The target, the N-terminal region of a MaoC-like dehydratase domain-containing protein from Cytobacillus: MQTPFSYHRVKKEKSDMDTIRFKIGDSAAIARKFTEEEILSCQQLTNDYSPVYQLHNKKWDEPFHKAIVPALLIEGLIHQVVSEKLPGCPCVLLQKELLFYDPVYRDEIITAKLDLLDCHNERHWLTMKVSCINEDNHEVIRGQLVVQLLGPRG

The starting design, an 87-residue helical minibinder: MAEEPTEEEVEEARRILNRAVVFFDPSSERSRREFERLVEELARIFALEGSGRELFEQIVRNAAPMNPELGERIRRIYERAVEEAAR

Modelled complex:
């Protein structure tokens, strides 16, 4: 646990100022790829053995050329950005809404980016835009997150 | 009724507009019509209220990086609502 709020303040102000350190327009991103082993691990963890995650295609790979990455894994990358970078501090997910436009393929670099759209100072909510972009600069996932920073106000 | 919007109503409008911007689909005629109707209605409600300009400036600022044409469309709708309210 980091330093308690207000320990180093000359004035005895409340810790409501923690939300001021976030500015609309702040952004953060993480890029990575997902391997066949990680996809298998996700299937084993979730018991979701859909054939869309396998390389064999019943037709000339018409819908998919390679195994696709489960949406849950890409959502894990999105949440990694939340936890590590923006806000990068303890928070609770209140709402997540995502549209999945195109698949992400095995071993393809995918970048998850969050942009801060709004800060609700009284409720300590951050509203963030989600964008996932593949190697072709194509946005494959778009959405919105709302998180509540820990540090309650009532 | 021409009462001033409460802080809660302004915040609800902000949430609604930010979500609409995030999920706007430029390839869908239905999405365009629904978006424009929503923005027009909220712009009329907030056109005479001082916080309306701040609200719509934030929405335009959020929309422009995603789709500059959308950001400009929102701005024009708001400005038209202000002009109409001033008559």
């Amino acid at each position: 646990m980091q330093t308690p709020f207000s320990y180093h303040r000359v004035k005895k102000e409340k810790s409501d100022m923690d939300t001021i350190r976030f500015k609309i327009g702040d952004s953060a991103a993480i890029a990575r790829k997902f391997t066949e082993e990680e996809i298998l691990s996700c299937q084993q963890l979730t018991n979701d053995y859909s054939p869309v995650y396998q390389l064999h295609n019943k037709k000339w790979d018409e819908p998919f050329h390679k195994a696709i990455v489960p949406a849950l894994l890409i959502e894990g990358l999105i949440h990694q950005v939340v936890s590590e970078k923006l806000p990068g501090c303890p928070c609770v997910l209140l709402q997540k809404e995502l549209l999945f436009y195109d698949p992400v393929y095995r071993d393809e670099i995918i970048t998850a980016k969050l942009d801060l759209l709004d800060c609700h100072n009284e409720r300590h909510w951050l509203t963030m835009k989600v964008s996932c972009i593949n190697e072709d600069n194509h946005e494959v996932i778009r959405g919105q997150l709302v998180v509540q920073l820990l540090g309650p106000r009532g | 009724m021409a009462e001033e919007p409460t802080e809660e109503e302004v915040e609800e409008a902000r949430r609604i507009l930010n979500r609409a911007v995030v999920f706007f689909d430029p390839s869908s005629e239905r999405s365009r019509r629904e978006f424009e109707r929503l923005v027009e209605e909220l712009a009329r409600i907030f056109a005479l209220e001082g916080s309306g300009r701040e609200l719509f400036e934030q929405i335009v600022r959020n929309a422009a990086p995603m789709n500059p044409e959308l950001g400009e469309r929102i701005r024009r709708i708001y400005e038209r609502a202000v002009e109409e309210a001033a008559r």

The site consists mostly of β-strands. On binder helix 1, Asn18 touches target Leu117, Arg19 pairs with target Glu97, and Val22 and Phe23 rest around target Gly143. On helix 3, Gln58 and Asn62 hydrogen-bond to the backbone of target Leu117. All structures and binding effects here are computed, not measured.

Each mutant is built on the best binder so far, the incumbent, and compared with it.

## Mutant 1

What does Glu11→Phe + Val60→Ala do? The mutant is predicted to bind more tightly and becomes the incumbent. Glu11, on helix 1, sits near the likewise negative target Asp118, whereas Phe11 lies against target His120 and Trp125. Trading repulsion for aromatic packing is the likely benefit, though Ala60, without lasting target contact on helix 3, may contribute.

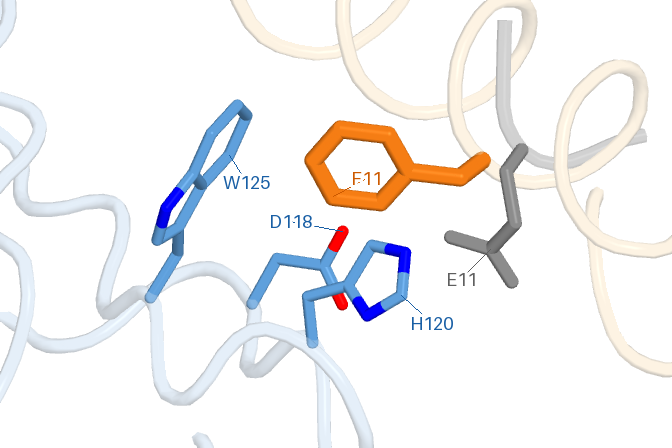
Glu11→Phe, with the old side chain gray, the new one orange, and target Asp118, His120 and Trp125 blue. The close-ups each come from a single predicted structure, whose polar contacts are dashed; the description keeps to bonds found in a majority of the models.

## Mutant 2

How does Glu8→Asp + Gly71→Ala fare? Predicted binding is reduced. On helix 1, the shorter Asp8 keeps the salt bridge to target Arg123 but loses the hydrogen bond to target His120. Ala71 has no regular target partner, but could disturb helix 4.

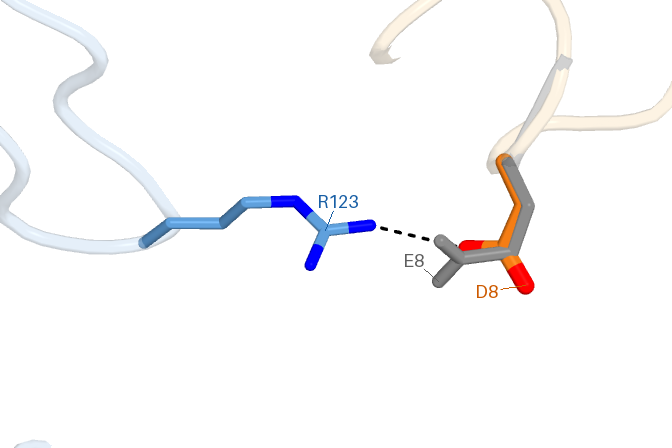
Glu8→Asp beside target Arg123, with the old binder laid onto the new pose.

## Mutant 3

What follows from Phe11→Glu + Asn18→Arg + Asn62→Phe? The combination is predicted to be strongly deleterious, and the binder cannot be placed reliably. It gives up the ring at position 11 and the amide at 62, and either loss could matter, as could the bulkier Arg18.

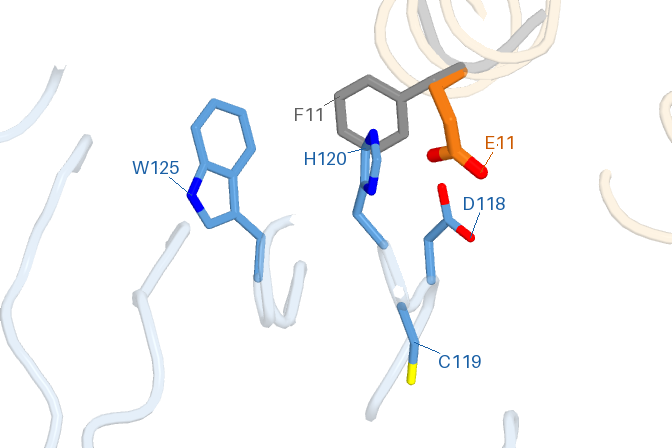
Phe11→Glu, overlaid on the earlier pose, near target Asp118, His120 and Trp125.

## Mutant 4

And Phe11→Glu + Asn62→Phe, with Asn18 retained? Predicted binding is again greatly reduced, with no dependable pose. These two substitutions are thus damaging without Arg18, though their individual shares are unknown.

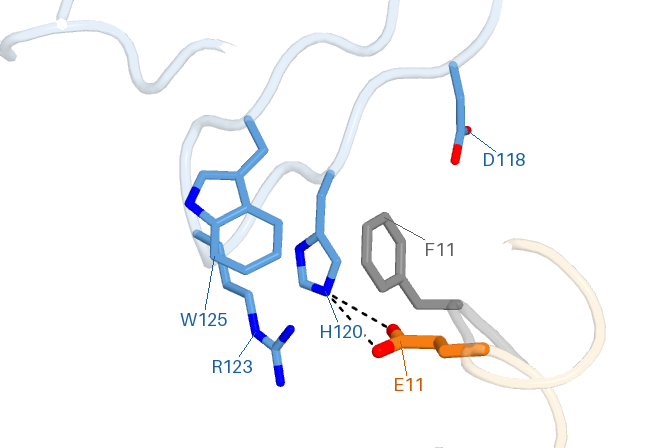
Phe11→Glu with target Asp118, His120, Arg123 and Trp125.

## Mutant 5

Where does Asn18→Arg + Gly71→Pro lead? This mutant is predicted to bind far more weakly, and its placement is uncertain. A long, charged arginine may fit poorly where Asn18 meets the hydrophobic target Leu117, and proline may break helix 4.

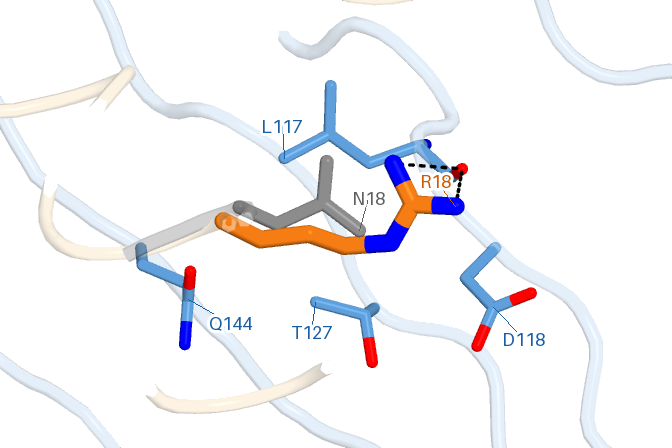
Asn18→Arg near target Leu117, Asp118, Thr127 and Gln144.

## Mutant 6

What is the effect of Glu7→Arg + Arg14→Tyr, both on helix 1? Predicted binding falls sharply, leaving no trustworthy pose. Arg7 might seem a natural partner for the nearby target Glu122, but tyrosine cannot keep Arg14's salt bridge to target Asp118, which may be the greater cost.

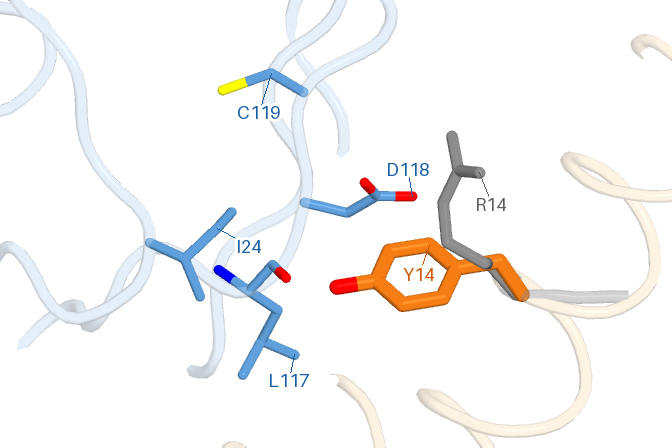
Arg14→Tyr, overlaid on the earlier pose, near target Ile24, Leu117 and Asp118.

## Mutant 7

How about Asn18→Arg + Gly52→Asp? The pair is predicted to be highly deleterious, and the binding geometry is unresolved. Gly52, on helix 3, has no persistent target contact to lose. Suspicion falls on Arg18, common to three poor mutants, although it is never tested alone.

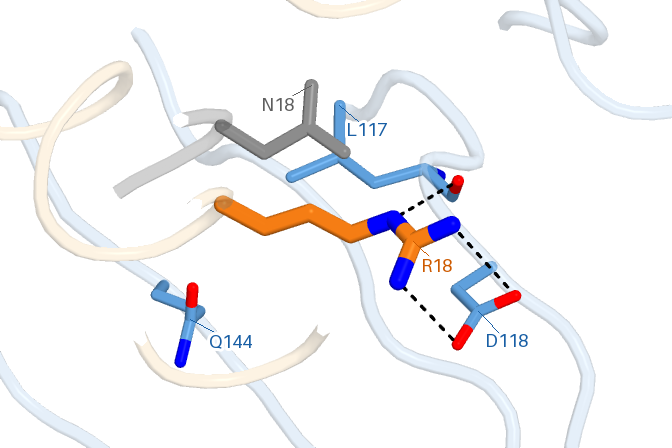
Asn18→Arg beside target Leu117, Asp118 and Gln144.

## Mutant 8

What happens with Phe23→Leu + Asn62→Asp? Much weaker binding is predicted, without a reliable pose. Leucine may cover target Glu97, Leu99 and Gly143 less well than the flat ring does. Aspartate lacks asparagine's side-chain hydrogen-bond donor, which may sever the link to the backbone of target Leu117.

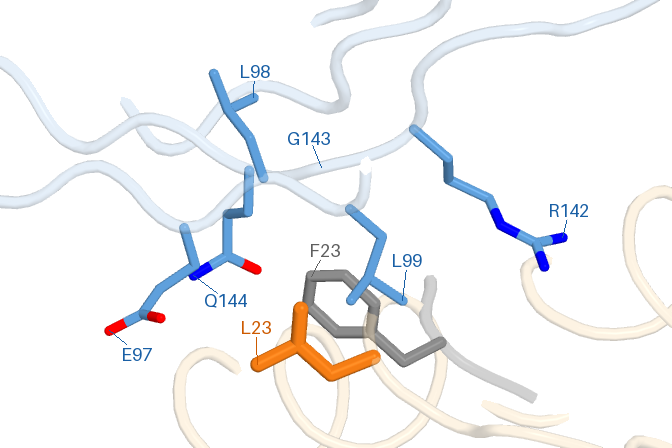
Phe23→Leu with target Glu97, Leu99, Arg142 and Gly143.

## Mutant 9

Does Glu8→Tyr + Phe11→Thr help or hurt? Predicted binding is greatly reduced. Tyr8 only grazes target Arg123, losing Glu8's salt bridge and hydrogen bond. Thr11 touches and hydrogen-bonds to target His120 but does not reach target Trp125, so the new polar contact apparently cannot repay the losses.

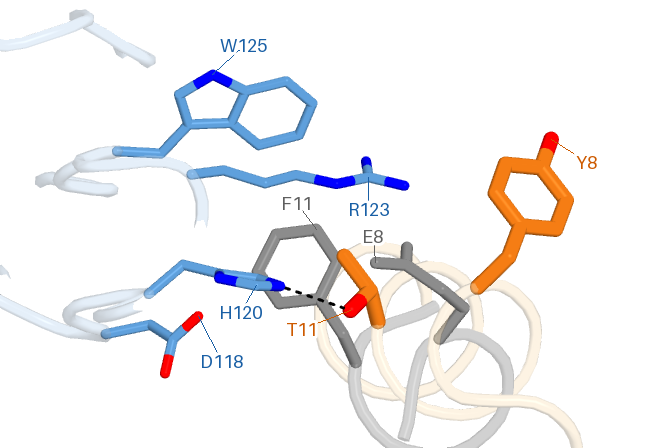
Phe11→Thr and Glu8→Tyr with target Asp118, His120, Arg123 and Trp125.

## Mutant 10

What comes of Glu7→Gln + Asn62→Val? The mutant is predicted to bind more weakly. Gln7 removes a negative charge near target Glu122 but finds no steady partner. Val62 still leans on target Leu117 but cannot hydrogen-bond to its backbone through the side chain, plausibly the main penalty.

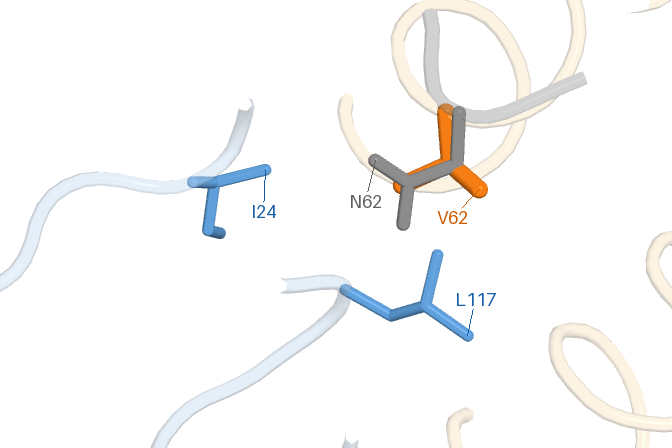
Asn62→Val beside target Ile24 and Leu117.

## Mutant 11

How does helix 1 respond to Arg15→Thr + Val22→Glu? Predicted binding drops steeply, and no clear pose emerges. Arg15 only brushes target Gln95 in the incumbent, while Val22 nestles against target Lys129, Arg142 and Gly143. Despite the positive neighbors, that spot may be too snug for a charged glutamate.

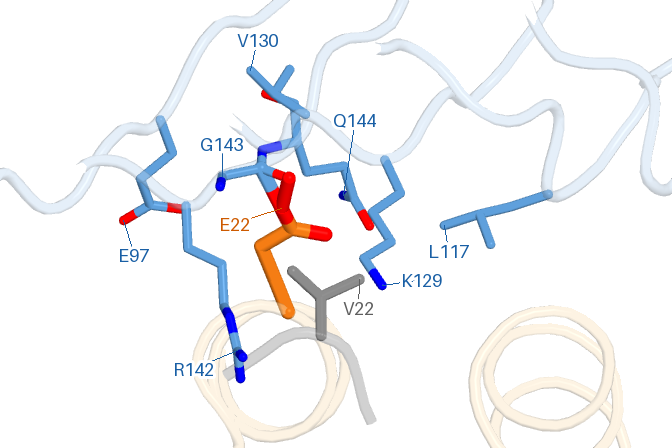
Val22→Glu among target Glu97, Lys129, Arg142 and Gly143.

## Mutant 12

What about Arg14→His + Asn18→Met + Val22→Tyr? Together they are predicted to be severely deleterious, leaving the new contacts uncertain. His14 probably forfeits the salt bridge to target Asp118, and Tyr22 may overfill valine's niche. The role of Met18 cannot be separated.

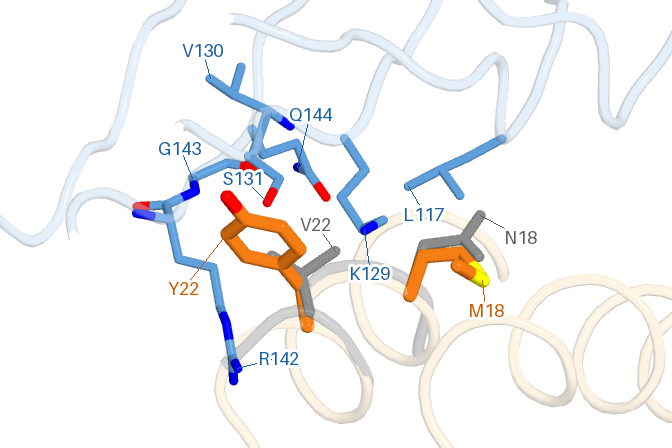
Val22→Tyr and Asn18→Met, overlaid on the earlier pose, near target Leu117, Lys129, Arg142 and Gly143.

## Mutant 13

What does Glu8→Asp + Leu38→Ile + Ser51→Ile bring? Predicted binding is improved, making this the new incumbent. Here Asp8 keeps both the hydrogen bond to target His120 and the salt bridge to target Arg123, packs against that arginine, and avoids Glu8's close approach to target Glu122. Binder Glu7 also gains hydrogen bonds to target His120 and the Asn121 backbone.

Since Asp8 also appears in the unfavorable mutant 2, context seems to matter. The isoleucines, on helices 2 and 3, make no lasting target contact but might adjust how the helices sit.

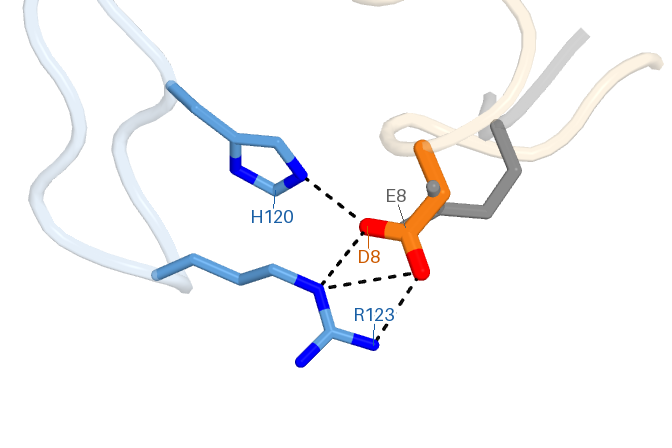
Glu8→Asp with target His120 and Arg123.

## Mutant 14

Which way does Asn18→Leu + Arg19→Lys go? It is predicted to be deleterious. Leu18 extends its packing from target Leu117 to Asp118, and Lys19 preserves the salt bridge to target Glu97. However, position 19's backbone hydrogen bond with target Gln144 disappears, as do binder Glu7's new hydrogen bonds, perhaps outweighing the added packing.

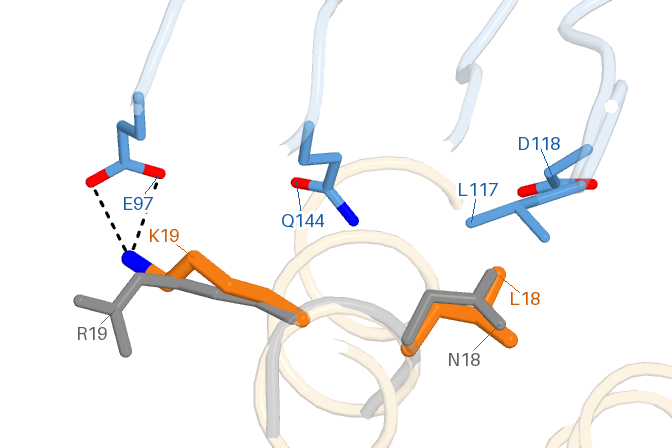
Asn18→Leu and Arg19→Lys with target Glu97, Leu117, Asp118 and Gln144.

## Mutant 15

What results from Val10→Lys + Phe24→Tyr? The mutant is predicted to bind more tightly and replaces the incumbent. Position 10, on helix 1, has no steady target partner before or after. In a loop, Tyr24 merely skims target Arg142, where Phe24 has a backbone hydrogen bond, and binder Glu7 loses its bonds to target His120 and Asn121. The contacts do not explain this gain.

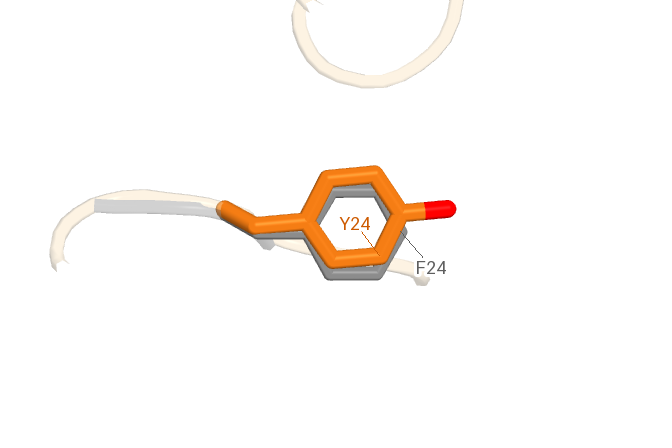
Phe24→Tyr, with no target residue close enough to draw.

## The resulting binder

Mutant 15 is the best design overall: MAEEPTEDEKFEARRILNRAVVFYDPSSERSRREFERIVEELARIFALEGIGRELFEQIARNAAPMNPELGERIRRIYERAVEEAAR

It carries Glu8→Asp + Val10→Lys + Glu11→Phe + Phe24→Tyr + Leu38→Ile + Ser51→Ile + Val60→Ala. Its interface is modelled with confidence, and predicted binding is far better than at the start.

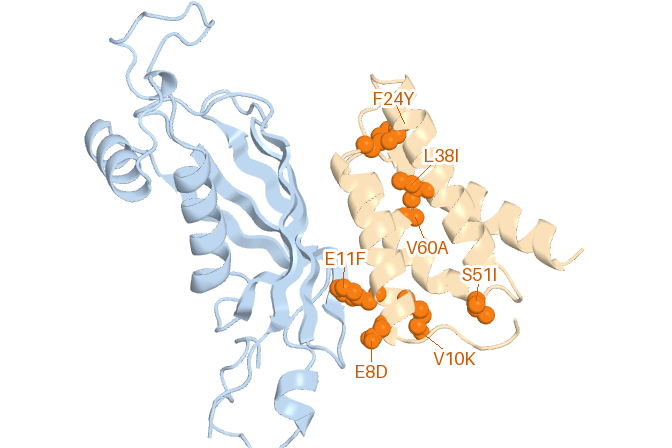
The final complex, with the target pale blue, the binder pale orange, and side chains that differ from the start as orange spheres.

Against this target, the predictions favor an aromatic ring at binder position 11 on target His120 and Trp125, with compact Val22 and aromatic Phe23 around target Gly143. They also favor complementary charges along helix 1: an acid at 8 for target Arg123, and arginines at 14 and 19 for target Asp118 and Glu97. At target Leu117, the preferred design keeps amides, with Asn18 touching it, and Asn62 and the never-varied Gln58 hydrogen-bonding to its backbone.

The predictions disfavor mutants with glutamate or threonine at 11, larger residues at 18, charge or bulk at 22, or replacements for Arg14 and Asn62. Because every mutant combines substitutions, each of these preferences remains an inference.